Biochemist: A lone tryptophan sits on the helical surface of our target, the phycobilisome degradation protein NblA from Cyanophyceae. The binder is a nanobody, numbered sequentially rather than by an antibody scheme.

Target: MKGCLVNSKILRQLWSVVEQTQTSTLVGLSDPDLVNQLLRQLESIQALSSEEMNSVNAYLFSRTQLIRDLACARSA

Starting nanobody: QLQLVESGGGLVQAGGSLRLSCTASGSVESMGWFRQGPGKEREFVAYIIVSNGNTYYADSVKGRFTISRDNAKNTLYLQMNSLKSEDTAVYYCAADEKDSFFPLVWGKGTRVTVSS

Structural biologist: The structures are all computer models, and the effects on binding are predicted from them, not measured.

Biochemist: How does the nanobody mutant Asp99→Gly + Phe101→Tyr look for binding?

Structural biologist: Promising: predicted binding improves, making it the running best. Gly99 gives up the aspartate's hydrogen bond to the backbone of target Ser8. Ring 101 leaves target Val6, Leu11 and Val56 but keeps Ser55 and Tyr59 and adds Ala58, while its backbone bonds to Ser62 and Arg63. Binder Glu29 now meets target Leu11, and binder Ile49 reaches that tryptophan, Trp15. Neither mutation can be credited alone.

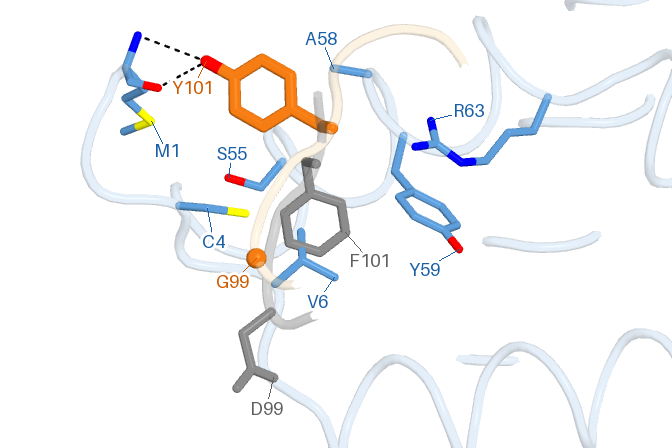
Phe101→Tyr and Asp99→Gly, old side chains gray and new orange, with target residues including Ser55, Tyr59 and Arg63 in blue. In every panel, a dashed line is a polar contact in that particular model; the discussion ignores those that don't recur across predictions.

Biochemist: Summarise the binding consequence of Tyr56→Val + Asp96→Leu + Tyr101→Trp + Phe102→Leu.

Structural biologist: Greatly reduced predicted binding, with no reliable placement on the target. Valine cannot make Tyr56's hydrogen bond to target Glu19, nor leucine Asp96's salt bridge to target Arg63, so lost polar contacts may contribute.

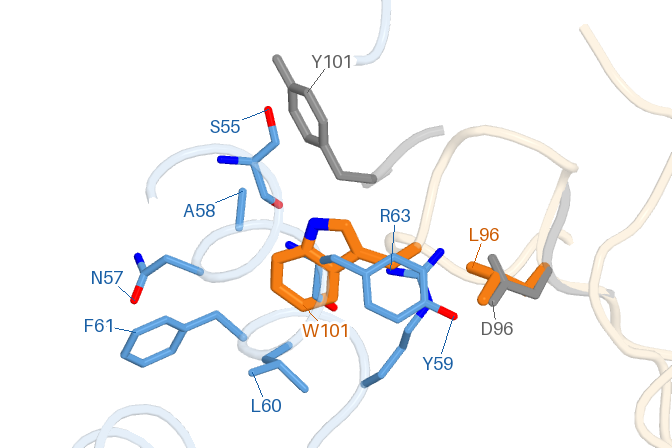
Tyr101→Trp and Asp96→Leu overlaid on the earlier pose, near target Ser55, Tyr59 and Arg63.

Biochemist: Would Tyr101→Pro + Pro103→Ala be worth keeping?

Structural biologist: Not especially; predicted binding barely changes, so the running best stands. Pro101 rests against target Cys4 instead of Ser55, Ala58 and Tyr59, and binder residue 103 still grazes target Ser62. The contacts don't explain why losing the aromatic ring costs so little.

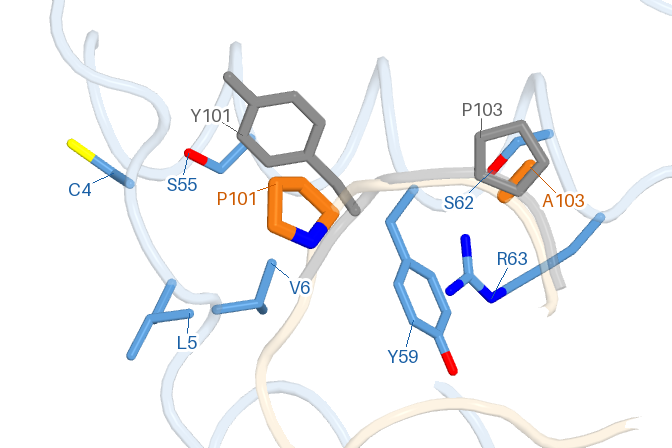
Tyr101→Pro and Pro103→Ala, with target Cys4, Tyr59 and Ser62.

Biochemist: Does the nanobody bind better with Ser100→Phe + Tyr101→Leu?

Structural biologist: No, the prediction is worse. Residue 100 trades faint contact with target Tyr59 and Arg63 for faint contact with Leu5. Leu101 only brushes target Arg63, so apparently nothing replaces the tyrosine's packing and backbone bonds.

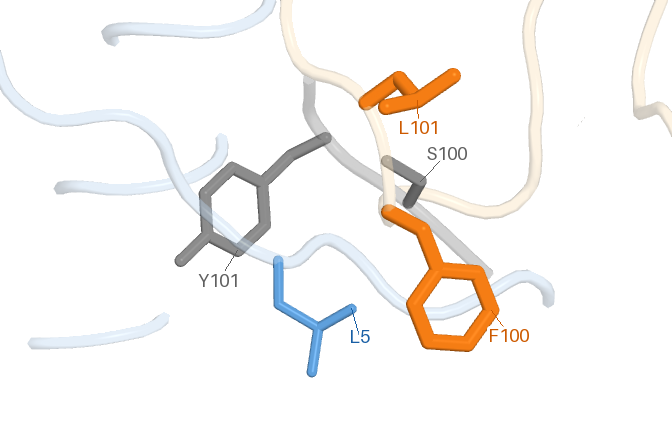
Tyr101→Leu and Ser100→Phe beside target Leu5, with the old binder overlaid on the new pose.

Biochemist: How does Ile49→Trp + Leu104→Glu look?

Structural biologist: Very poor; computed binding deteriorates sharply, and no convincing complex emerges. Ile49 lies against target Trp15, where a bulky indole may not fit. Leu104 only skims target Arg63 and Leu66, though adding a charge there could also matter.

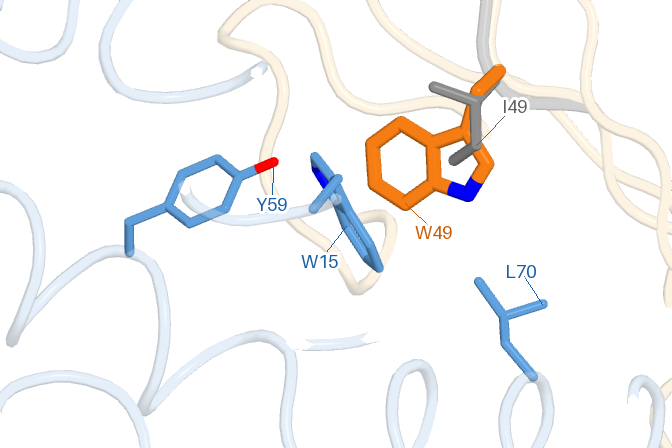
Ile49→Trp superimposed on the earlier pose, with target Trp15, Tyr59 and Leu70.

Biochemist: What is the consequence of Ile49→Ser + Ser100→Leu?

Structural biologist: Much weaker predicted binding, again without a dependable pose. Small, polar serine probably covers target Trp15 less well than isoleucine. The leucine may share the blame, although Ser100 makes only glancing contact with target Tyr59 and Arg63.

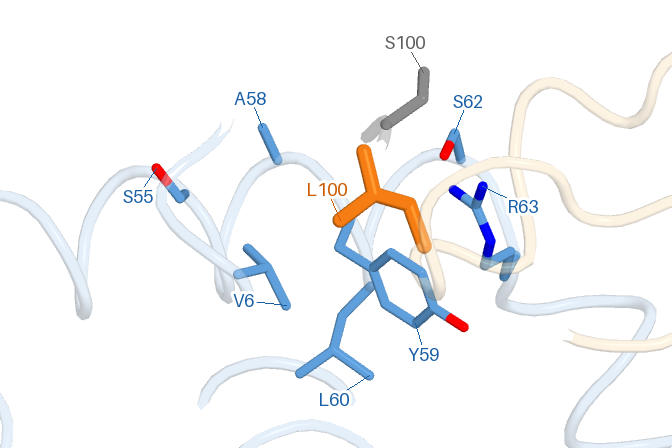
Ser100→Leu placed on the earlier pose, near target Tyr59, Ser62 and Arg63.

Biochemist: If Tyr47→His + Tyr56→Phe + Tyr101→Thr + Leu104→Ile were adopted, would it be worth keeping?

Structural biologist: No, modelled binding declines steeply, and the new contacts are uncertain. In the running best, Tyr47 covers target Leu66 and Leu70, Tyr56 bonds to target Glu19, and Tyr101 lies on target Tyr59. A more polar ring, a missing hydroxyl and a shorter side chain could each undermine those contacts.

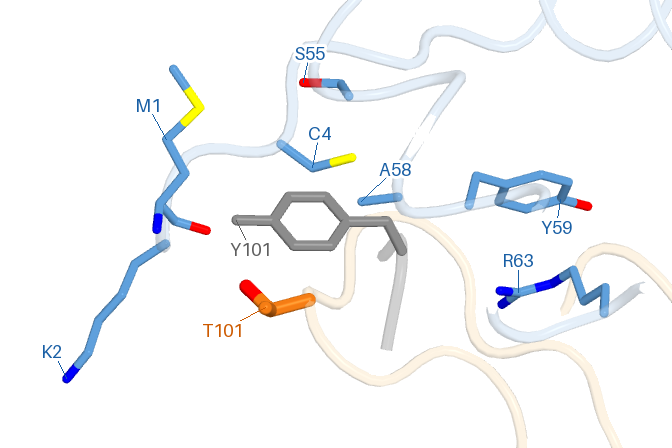
Tyr101→Thr overlaid on the earlier pose, with target Ser55, Ala58 and Tyr59.

Biochemist: Is binding better with Tyr101→Phe + Phe102→Gly?

Structural biologist: Yes, far better in the prediction, and this becomes the running best. Without its hydroxyl, ring 101 nestles among target Asn7, Ile10, Leu11 and Val56 as well as Ser55 and Tyr59, a largely nonpolar pocket. Gly102 keeps the backbone bond to target Arg63, and its flexibility may help the ring settle, though the two effects aren't separated. Binder Glu29, Phe34 and Tyr56 gain packing on target Ser8, Leu66 and Ala73, respectively.

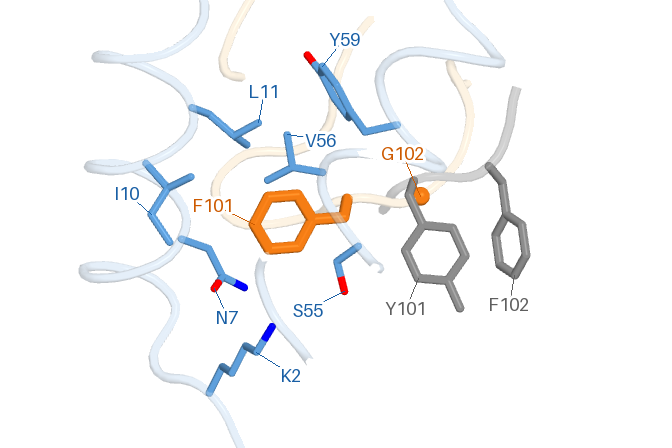
Tyr101→Phe and Phe102→Gly, with target Ile10, Leu11, Val56 and Tyr59.

Biochemist: How does Asp96→Trp + Gly99→Phe + Phe101→Asn + Leu104→Trp look for binding?

Structural biologist: Poor; predicted binding falls heavily, leaving no trustworthy pose. In the running best, Gly99's backbone bonds to target Asn7 and Ser8, and Asp96 pairs with target Arg63. The added rings may crowd this loop, while asparagine seems ill suited to Phe101's pocket.

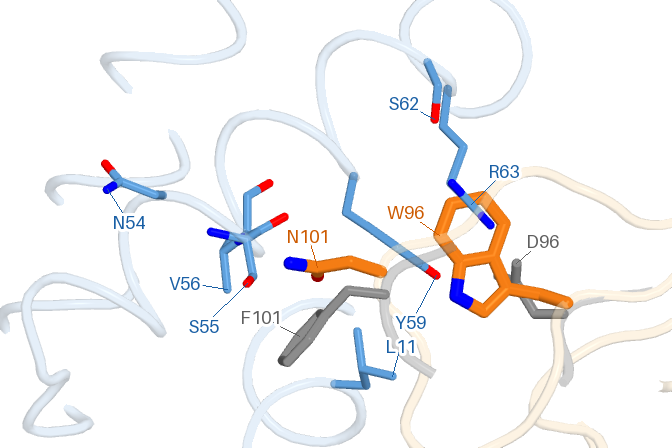
Phe101→Asn and Asp96→Trp set on the earlier pose, near target Leu11, Tyr59 and Arg63.

Biochemist: Summarise the effect of Tyr47→Met + Asn54→Arg + Asp96→Phe + Phe101→Lys.

Structural biologist: Sharply reduced computed binding, with the nanobody's position unresolved. Phenylalanine cannot supply Asp96's salt bridge, and lysine would bring a charge among target Ile10, Leu11 and Val56. Either is a plausible cause, but the mutations beside target Leu66 and Glu19 could contribute too.

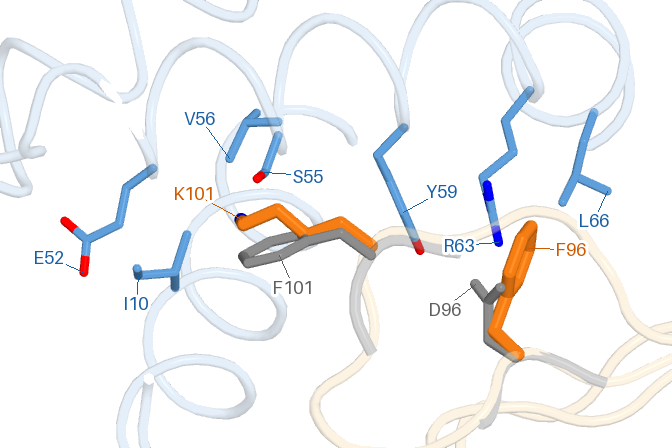
Phe101→Lys and Asp96→Phe superimposed on the earlier pose, with target Ile10, Val56 and Arg63.

Biochemist: Would Gly99→Asp + Ser100→Asp be worth adopting?

Structural biologist: No, binding is expected to decline greatly. Asp99 leans on target Ser8 but lacks glycine's backbone bonds to Asn7 and Ser8. Residue 100 shifts its light contact from target Leu11 and Tyr59 to Gly3. Binder Glu29 also loses target Ser8, and binder Phe34 loses target Leu66, suggesting a disturbance beyond the loop.

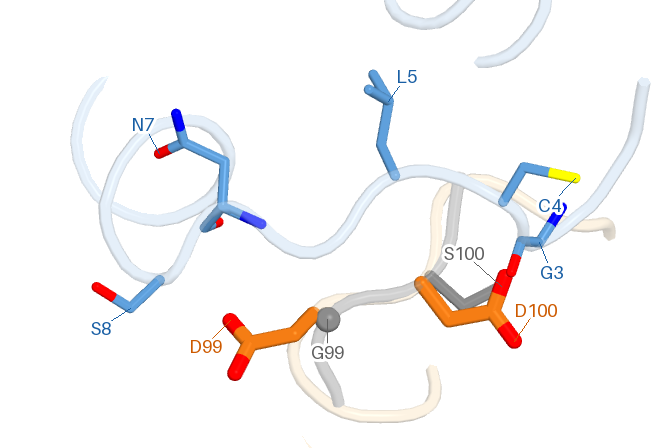
Gly99→Asp and Ser100→Asp, with target Gly3, Asn7 and Ser8.

Biochemist: Does it bind better with Glu29→Ile + Ile49→Leu + Asn52→Ser + Lys98→Ala?

Structural biologist: Yes, predicted binding is better, and all four mutations join the running best. Ile29 keeps target Leu11, a good nonpolar match, but loses Ser8. Leu49 covers target Glu19 as well as Trp15, and Ser52 hydrogen-bonds to that glutamate, whereas Asn52 had no steady partner. Ala98, like the lysine, hardly meets the target, and binder Phe34 leaves target Leu66. Fuller engagement of Glu19 may explain the gain, but no mutation is isolated.

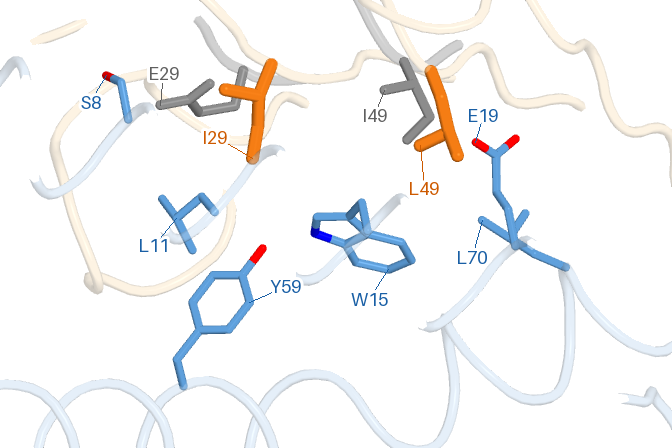
Glu29→Ile and Ile49→Leu, with target Leu11, Trp15 and Glu19.

Biochemist: How does Gly99→His + Gly102→Arg look?

Structural biologist: Poor; modelled binding deteriorates. His99 retains the backbone bond to target Asn7 but not Ser8, while Arg102 retains the one to target Arg63. Binder Ile29 gains target Arg12, but binder Leu104 loses the packing it has on Arg63 in the running best. Replacing both glycines may restrict the loop's shape.

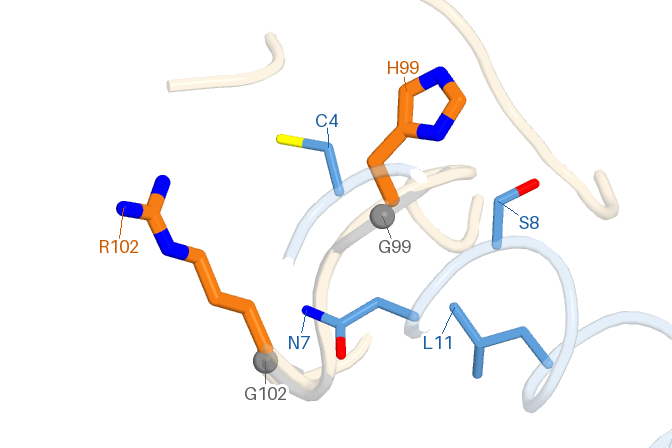
Gly99→His and Gly102→Arg, with target Asn7, Ser8 and Leu11.

Biochemist: Sum up Gly99→Thr + Phe101→Ser for binding.

Structural biologist: Reduced binding, as modelled. Thr99 loses the backbone bonds to target Asn7 and Ser8 and merely skirts Cys4, Leu5 and Val6. Ser101 bonds backbone to backbone with target Cys4 and still touches Ser55, which probably cannot repay vacating most of the pocket.

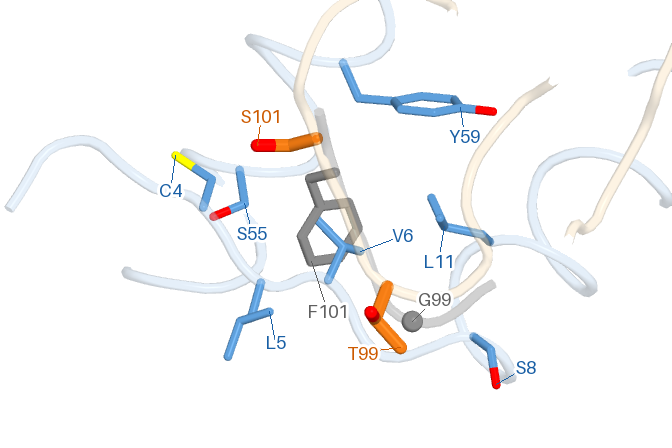
Phe101→Ser and Gly99→Thr, with target Cys4, Ser8, Leu11 and Ser55.

Biochemist: Is Leu49→Tyr + Asn54→Thr one to keep?

Structural biologist: No, predicted binding declines. Tyr49 preserves the packing on target Trp15 and Glu19 and adds a hydrogen bond to the latter. However, that glutamate loses its bonds from binder residues 52 and 54, so the exchange seems unfavorable.

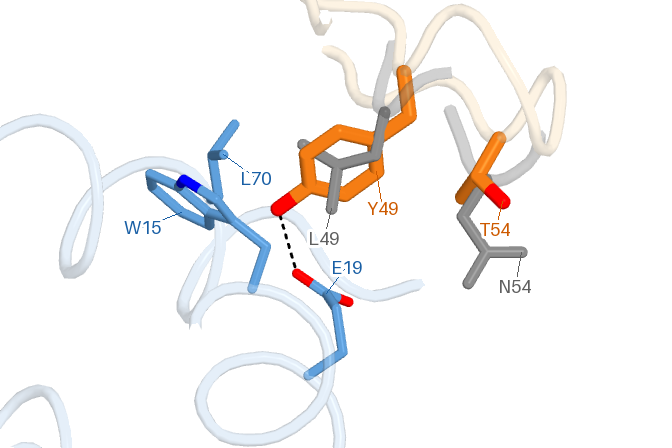
Leu49→Tyr and Asn54→Thr, with target Trp15, Glu19 and Leu70.

Biochemist: Does Asp96→Asn + Pro103→Gln improve binding?

Structural biologist: No, it is predicted to be far worse. Asn96 hydrogen-bonds to target Arg63 but loses the salt bridge, along with aspartate's bond and packing with target Tyr59. Residue 103 stays marginal, while binder Leu49 and Leu104 come away from target Trp15 and Arg63. Asparagine's similar shape suggests that the charge matters, though removing proline may also loosen the loop.

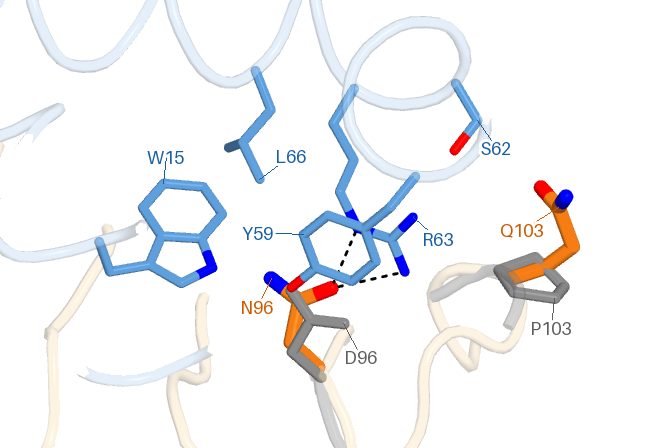
Asp96→Asn and Pro103→Gln, with target Trp15, Tyr59 and Arg63.

Biochemist: How does Tyr47→Phe + Ser51→Asp + Ser100→Thr + Leu104→Ile look?

Structural biologist: Poor; computed binding weakens. Phe47 still covers target Leu66 and Leu70, Thr100 still grazes target Asn7 and Leu11, and Ile104 still meets target Arg63. Asp51 even turns a faint contact with target Arg12 into a salt bridge. These contacts don't account for the decline.

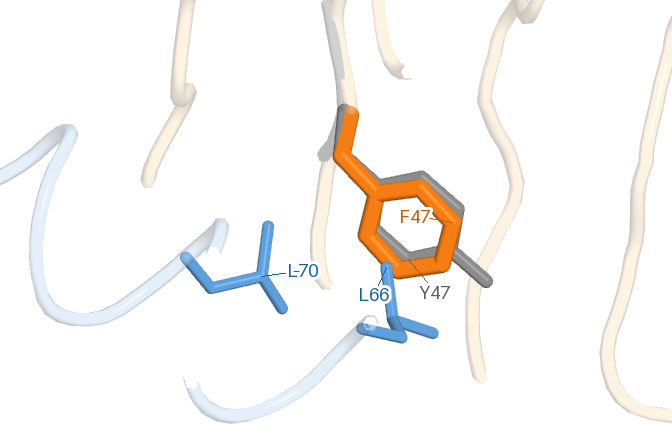
Tyr47→Phe beside target Leu66 and Leu70.

Biochemist: Summarise the consequence of Leu49→Arg + Gly99→Gln.

Structural biologist: Greatly reduced predicted binding. Arg49 stays on target Trp15 but leaves Glu19, which also loses its bonds from binder Ser52 and Asn54. Gln99 forfeits the bonds to target Asn7 and Ser8, and binder Lys62 releases the backbone of target Ala73. A nearby opposite charge evidently doesn't guarantee a salt bridge.

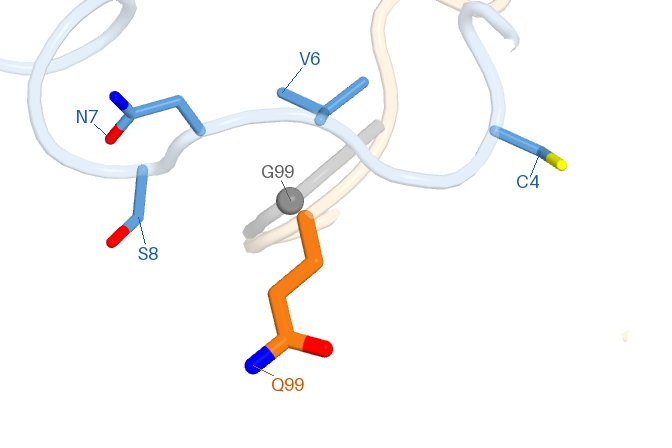
Gly99→Gln, with target Cys4, Val6, Asn7 and Ser8.

Biochemist: Which design ranks highest overall?

Structural biologist: The one carrying Glu29→Ile + Ile49→Leu + Asn52→Ser + Lys98→Ala + Asp99→Gly + Phe102→Gly, with Phe101 as at the start. Its predicted binding is far better than the starting nanobody's, and its interface is modelled with confidence.

Its sequence: QLQLVESGGGLVQAGGSLRLSCTASGSVISMGWFRQGPGKEREFVAYILVSSGNTYYADSVKGRFTISRDNAKNTLYLQMNSLKSEDTAVYYCAADEAGSFGPLVWGKGTRVTVSS

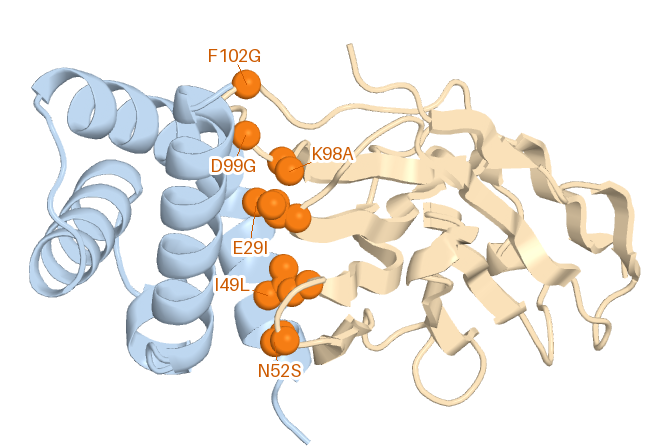
The whole final complex, target pale blue and binder pale orange, with side chains that differ from the start as orange spheres.

Biochemist: So what does this target want from a binder?

Structural biologist: The predictions favor a nonpolar ring, Phe101, in the pocket around target Ile10, Leu11, Val56 and Tyr59, and a carboxylate, Asp96, against target Tyr59 and Arg63. They favor glycine at binder positions 99 and 102, where the backbone makes the bonds.

They also favor a medium aliphatic side chain at binder 49 against target Trp15, with binder Ser52, Asn54 and Tyr56 donating hydrogen bonds to target Glu19. Binder Phe44, Tyr47 and Tyr56 supply aromatic cover around target Leu70, while binder Ile29 and Leu104 rest on target Leu11 and Arg63.

They disfavor mutants that neutralise binder 96, add a side chain at 99, put a polar residue in place of Phe101, or make 49 tiny, bulky or charged. Since every mutant combines mutations, each of those preferences remains an inference.